# Minibinder design review: an SRPBCC domain-containing protein from Desulfovibrio

Target sequence: MSGLFSHIMERTITVEATPWTLWKVLTEFSGYGSWNALYPEAEGAPRVGADIDAFVRLVSDKPMRTTLRVLAAEHSKELVWMARYALPGFLDMTHCFIIAPVDRYGSRFTHGIRVSGILTPLYAKALRNVAEPNLERMTQSLKARAEARR

Starting binder: DDARGPRVTVYDRDEDGRLLSADDYVIEAADLFIENEELAVELRLRNLRTGERRVIVVRPGSKNVEPIPDP

Co-folded model of the target and the binder:
């Protein structure tokens, strides 16, 4: 029963790029279509209170149009956004990104998605089979893209 | 019974907003979609008391449906 209405997915990696470079790749939303398997499209600003008009492969491989509300945006350190499907408490998604420096030229990148609400059990299999692999692909592609820019 | 699905209370009201009934339903299926740039969900429900099935659409701002939290 524990976790029935919540599903959490998280990845932590080391990236051979500065926090500033990681931030640029993460917030260049117009570039997402070339690398981001989880969010194939996005448009907006990385500013608290802004809405990002995006598509997400969260519960289906078919991208679903999603409005992401930015809850936190500290340049080169933290980005958080959320979406609410239908009403609060039904199916809520929050994506948190944390960037920290590691030595002079590297970063530790942690990001995670929490899905919660009463509909979560109905989508548990889809979250494991669609969202988790797409989060993993996003993680590896972000690393590759940021490292290519050094 | 240990596989009971998530539940909602649905409030049925008349044209004046007066409550006619309130029943608990199990959600048998949910389909998310976009309508008028808003995220909504179509719920296929089964009445826990009567077994009657119905389909409702839950939209932002809906007041006729509430989630029943997991105990």

All structures and binding effects described here come from computational prediction, not from laboratory measurement.

## 1. V8Y + P60M

V8Y + P60M is predicted to be damaging relative to the starting design, which remains the running best. In the binder, strand residue Val8 rests against target Phe90, and loop residue Pro60 grazes target Ala86 and Leu87. The variant cannot be placed with confidence, so its contacts are unknown and neither replacement can be singled out.

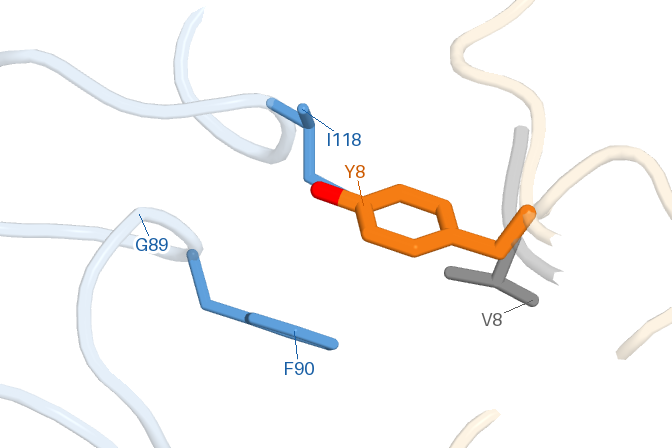
V8Y overlaid on the earlier design's pose near target Gly89, Phe90 and Ile118, with the old side chain gray, the new one orange and target residues blue. Dashes in these pictures mark polar contacts in a single prediction; some don't hold up in repeat predictions, and the text doesn't count them.

## 2. R4N + L39Q

Predicted binding is stronger with R4N + L39Q, and this variant becomes the running best. Binder loop position 4 has no stable target contact either way. On the binder's third strand, Gln39 keeps leucine's packing against target Tyr85 and its backbone hydrogen bond with Ala86. It also packs against target Thr66 and hydrogen-bonds to the backbone of Thr67 and Arg84. An amide satisfying backbone groups is the likely benefit, although L39Q is not tested alone.

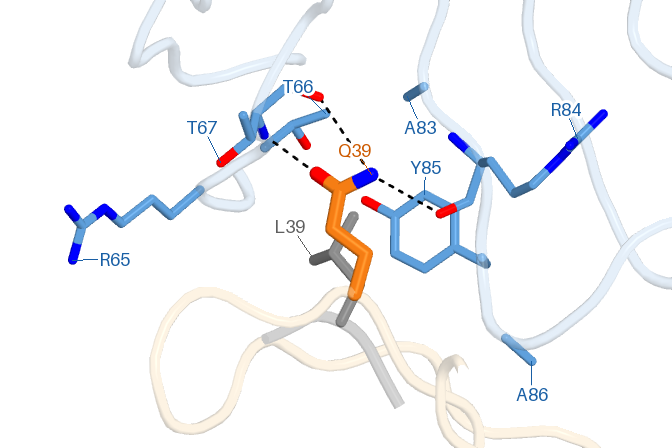
L39Q with target Thr66, Thr67, Arg84, Tyr85 and Ala86.

## 3. L32W + F33N

L32W + F33N is predicted to be very damaging. Leu32, on the binder's second strand, sits among target Met64, Tyr85, Leu91 and Tyr123. Tryptophan keeps these partners, reaches target Leu119 and hydrogen-bonds to Tyr123. Binder Asn33 brushes target Lys62, where phenylalanine had no lasting contact. The added contacts do not explain the loss; the indole may crowd the site, or Phe33 may support the binder's fold.

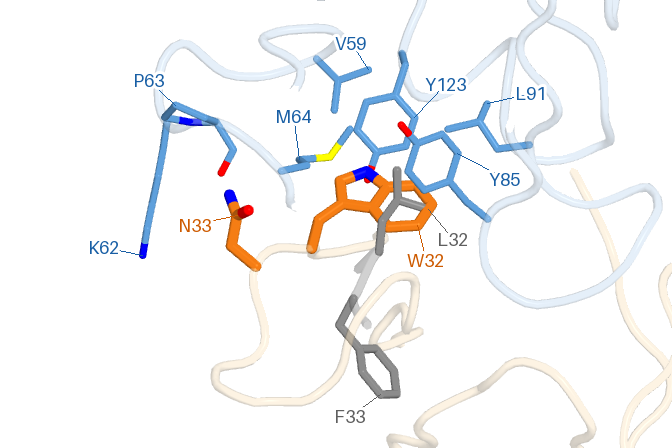
L32W + F33N with target Lys62, Met64, Tyr85, Leu91 and Tyr123.

## 4. S62W + P67M

With S62W + P67M, predicted binding is much weaker. Binder loop residue Ser62 packs against target Leu87, which tryptophan only skims. On the fifth strand, Met67 retains proline's contacts with target Gly89, Phe90 and Ile118. Binder Ile27 gains target Leu122, but Val8 loses target Phe90. The larger side chains may disturb the fit around this hydrophobic target loop.

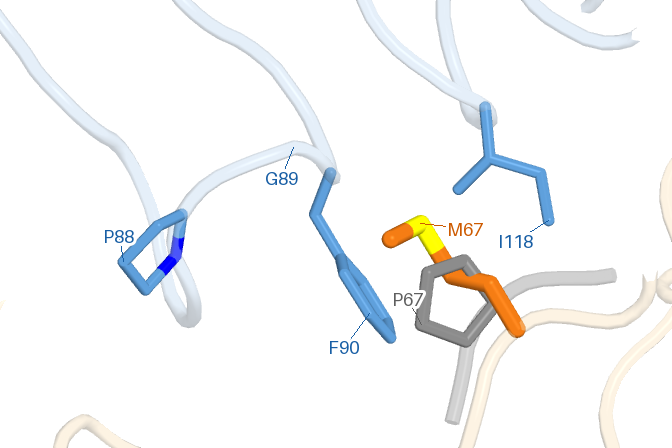
P67M with target Pro88, Gly89, Phe90 and Ile118.

## 5. Q39I + E42R + I56V

Q39I + E42R + I56V weakens predicted binding. Binder strand positions 42 and 56 make no consistent target contact before or after. Ile39 keeps target Thr66, Tyr85 and the Ala86 backbone bond and adds Met64, but cannot form glutamine's side-chain hydrogen bonds. Their loss plausibly outweighs the new packing, which also includes binder Ile27 on target Leu122 and Val41 on target Phe90.

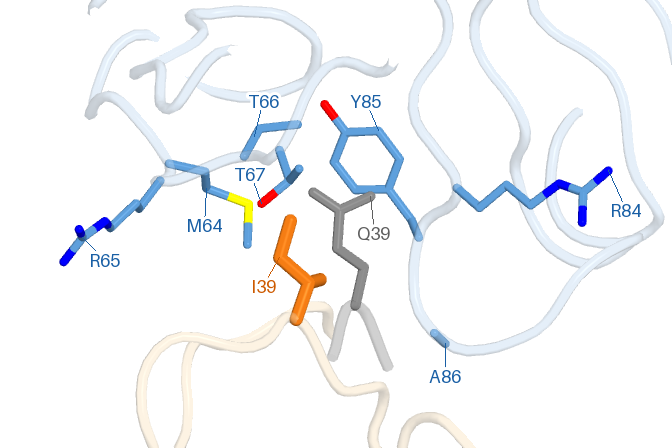
Q39I with target Met64, Thr66, Thr67, Arg84, Tyr85 and Ala86.

## 6. Q39Y + G61W

The pair Q39Y + G61W is predicted to be damaging. Binder Tyr39 still packs against target Tyr85 and hydrogen-bonds to the Arg65 backbone, but loses Thr66 and the bonds to Thr67, Arg84 and Ala86. In a binder loop, Trp61 gives up glycine's light touch on target Leu87. The ring at 39 may fit glutamine's site poorly, though losing a flexible glycine could also matter.

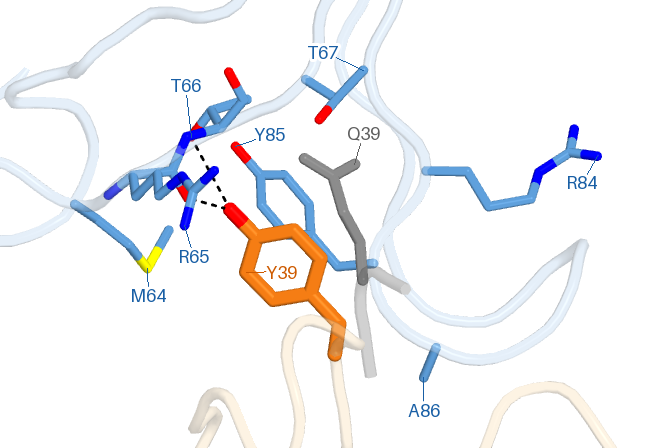
Q39Y with target Arg65, Thr66, Thr67, Arg84, Tyr85 and Ala86.

## 7. E37G

E37G is predicted to be advantageous and joins R4N + L39Q in the running best. Neither side chain at this binder loop position holds a target contact, so the contacts offer no explanation. Glycine may ease the turn leading into the strand that carries Gln39.

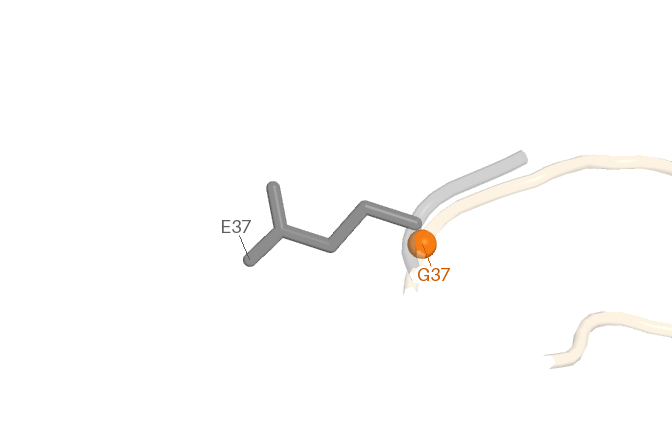
E37G, with no target residue near enough to draw.

## 8. Y11F

Predicted binding is weaker with Y11F, so the running best keeps Tyr11. This residue on the binder's first strand has no stable target contact in either form. Only a hydroxyl is removed, and any role it has is presumably within the binder.

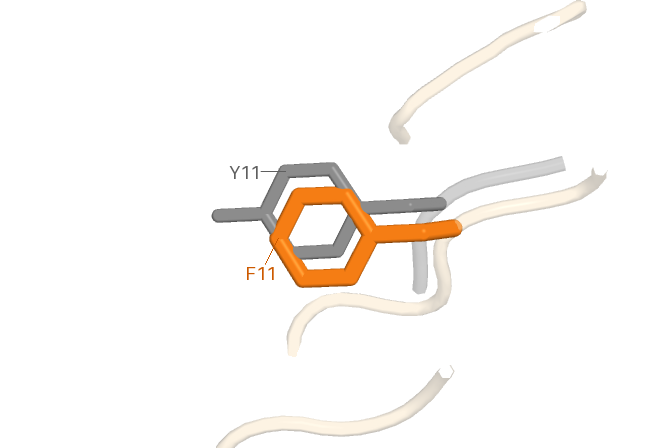
Y11F, with no target residue within drawing range.

## 9. R7Y + V8I

R7Y + V8I comes out as strongly damaging in the prediction. On the binder's first strand, position 7 still grazes target Ile118 and position 8 still packs against target Phe90. Binder Pro67 loses target Gly89, but so small a shift hardly accounts for the outcome. Extra bulk at 8 or lost charge at 7 could be responsible.

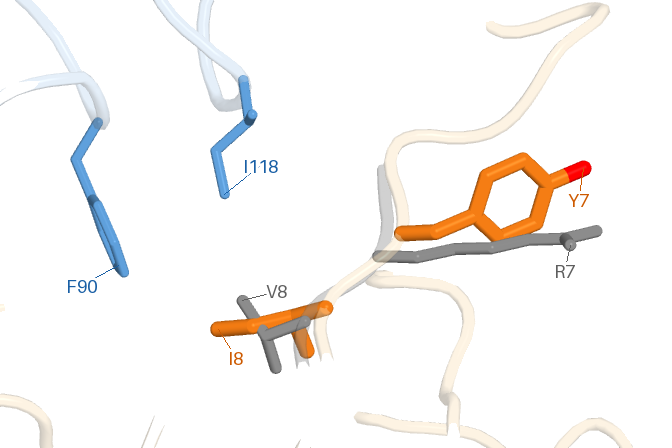
R7Y + V8I with target Phe90 and Ile118.

## 10. R7K + S21A + D23A

For R7K + S21A + D23A, predicted binding is far weaker. Binder Lys7, like arginine, only brushes target Ile118, and second-strand positions 21 and 23 remain without steady target partners. Binder Ile27, Ala30 and Ser62 gain packing, while Gln39, Leu43 and Val58 lose target Thr67, Leu119 and Ala86, respectively. This reshuffling suggests an indirect effect through the binder's sheet.

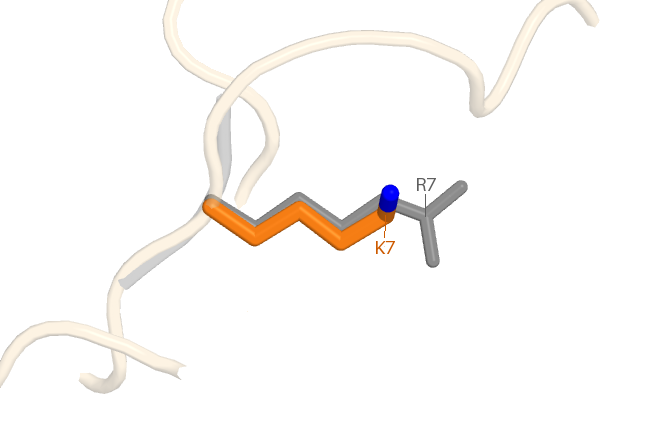
R7K, with no target residue close enough to show.

## 11. A22T + V41A + D70P

A22T + V41A + D70P is predicted to be advantageous, and all three pass into the running best. Binder strand position 22 has no regular target contact either way. On the third strand, Ala41 only grazes target Ala86 and Leu119, where valine packed, while binder Leu43 gains target Phe90 and Ser62 gains target Leu87. In the binder's tail, Pro70 meets target Phe5 as aspartate did. A smaller residue at 41 may let its neighbours settle closer, and proline may suit an aromatic ring better than a carboxylate does, but the contributions cannot be separated.

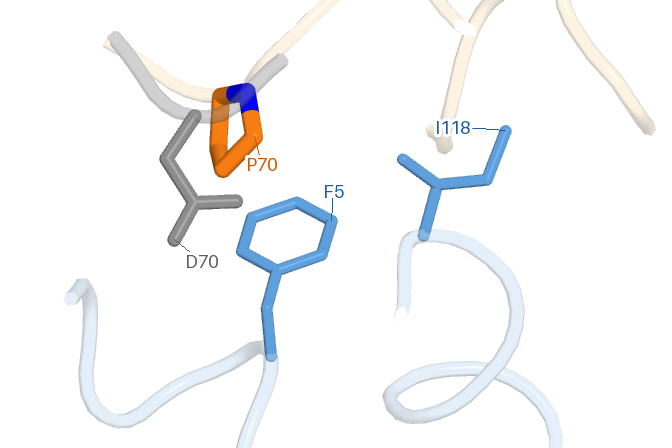
D70P with target Phe5 and Ile118.

## 12. P60Y + P67S

P60Y + P67S makes predicted binding much weaker. Binder Tyr60 touches target Ala86 and Leu87 as lightly as proline did. Binder Ser67 keeps target Phe90 and Ile118 but loses Gly89. Farther away, binder Leu32, Ile34 and Gln39 lose target Leu91, Arg65 and Thr66, respectively. Removing two rigid prolines may loosen the binder's shape.

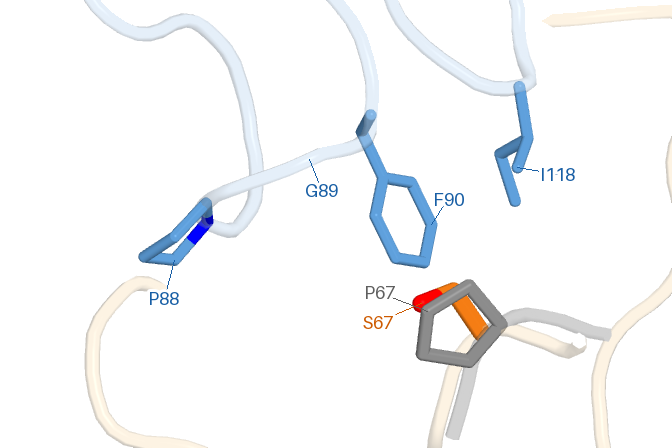
P67S with target Pro88, Gly89, Phe90 and Ile118.

## 13. A29I + Q39I

The prediction for A29I + Q39I is severe damage. Ile29, on the binder's second strand, skims target Leu122 just as alanine did. Binder Ile39 keeps target Tyr85 and the Ala86 bond and gains Met64, but loses the Thr66 and Thr67 packing and both side-chain hydrogen bonds. Binder Ile27, Ile34 and Pro60 gain contacts, yet Leu32 loses target Leu91 and Leu43 loses target Phe90 and Leu119. The result fits a preference for glutamine at 39, though A29I may contribute.

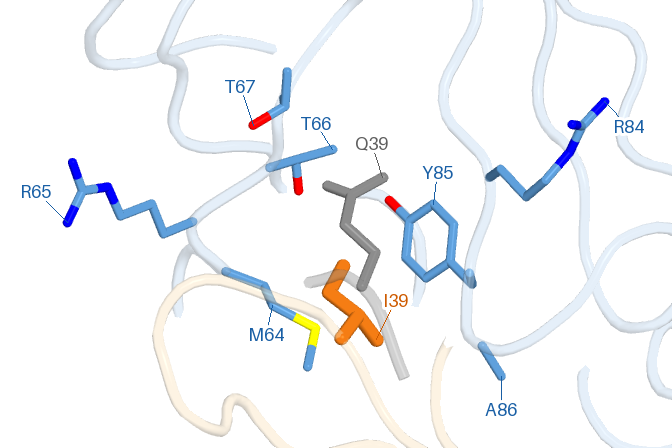
Q39I with target Met64, Thr66, Thr67, Arg84, Tyr85 and Ala86.

## 14. P6Y

Predicted binding is far weaker with P6Y alone. Binder loop residue Pro6 packs against target Ile118 and Leu122. Tyrosine keeps Leu122 but trades Ile118 for target Phe5 and Pro121, and binder Pro67 loses target Gly89. Proline's compact ring probably fits this spot better while also restraining the backbone.

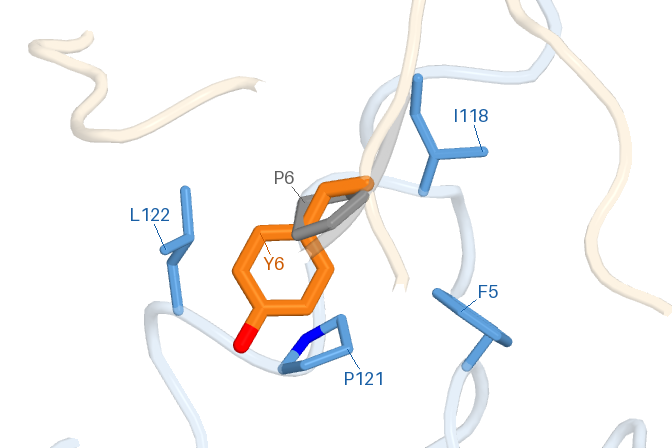
P6Y with target Phe5, Ile118, Pro121 and Leu122.

## 15. V58H

V58H is predicted to be highly damaging. Val58, on the binder's fourth strand, packs against target Ala86 and Leu87. With histidine, the modelled pose is too uncertain to read contacts from. A larger, polar ring is probably a poor match for this nonpolar patch.

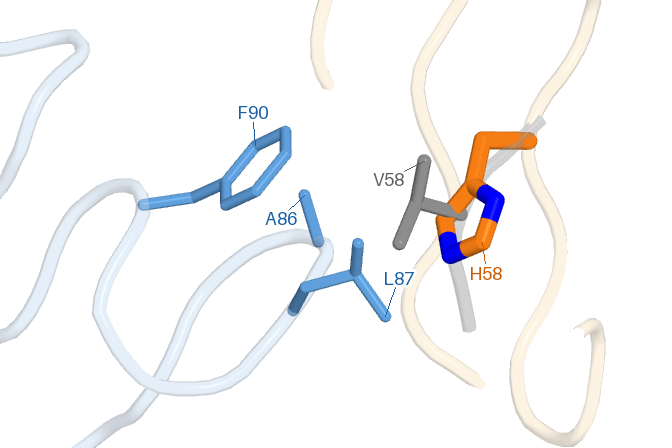
V58H with target Ala86, Leu87 and Phe90.

## 16. P6L + E28D

With P6L + E28D, predicted binding is much weaker. Binder Leu6 behaves like Tyr6, keeping target Leu122 and exchanging Ile118 for Phe5 and Pro121. Binder Pro67 again loses target Gly89, although Ile27 picks up target Ile118. Binder strand position 28 only grazes target Leu122 with either acid. The repeated pattern points to the loss of Pro6, without excluding an effect of E28D.

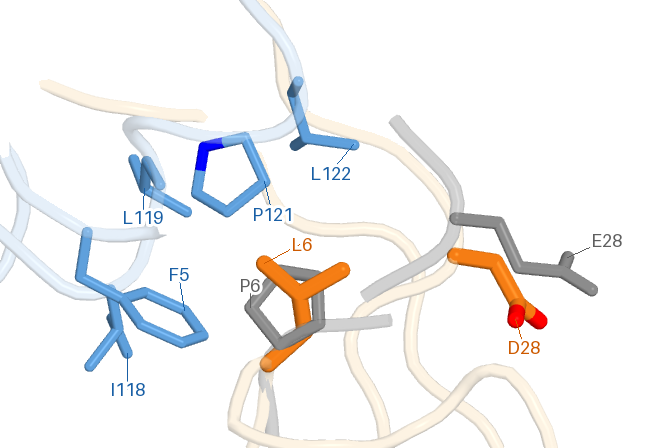
P6L + E28D with target Phe5, Ile118, Leu119, Pro121 and Leu122.

## The resulting design and the target's preferences

The overall best is variant 11, carrying R4N + A22T + E37G + L39Q + V41A + D70P. Its predicted binding is far stronger than the starting design's, and its interface is modelled with confidence.

Final binder: DDANGPRVTVYDRDEDGRLLSTDDYVIEAADLFIENGEQAAELRLRNLRTGERRVIVVRPGSKNVEPIPPP

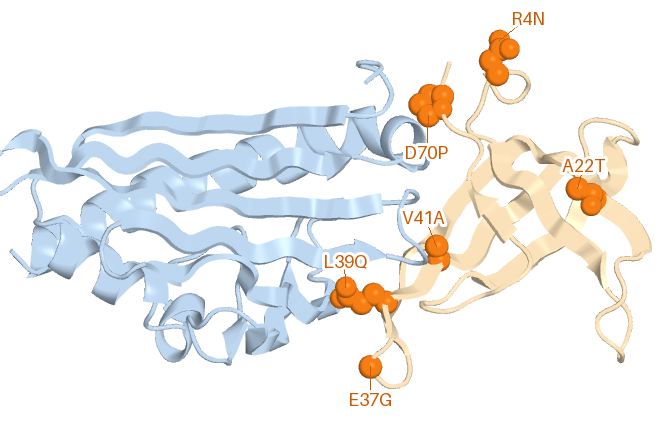
The whole final complex, with the target pale blue, the binder pale orange and side chains that differ from the start as orange spheres.

The predictions favor one polar anchor amid compact nonpolar side chains. The anchor is binder Gln39, whose amide bonds to the backbone of target Thr67 and Arg84 while its own backbone pairs with Ala86. Variants with leucine, isoleucine or tyrosine there all fare worse, though always alongside other replacements.

Around the target loop from Ala86 to Phe90, the favored binder residues are Val8, Leu43, Val58, the small Ser62 and Pro67. Against the target helix bearing Leu119, Leu122 and Tyr123, they are Pro6, Ile27 and Ala30, whose backbone bonds to Tyr123. Binder Leu32 sits among target Met64, Tyr85, Leu91 and Tyr123, Ile34 rests on target Arg65, and Pro70 meets target Phe5.

Single replacements support keeping binder Pro6, Tyr11, Gly37 and Val58, so even residues without target contacts matter. The predictions argue against a polar ring at 58 and against replacing Pro6 with something larger. Less directly, they discourage added bulk at 8, 32 and 62 and the removal of Pro60 or Pro67.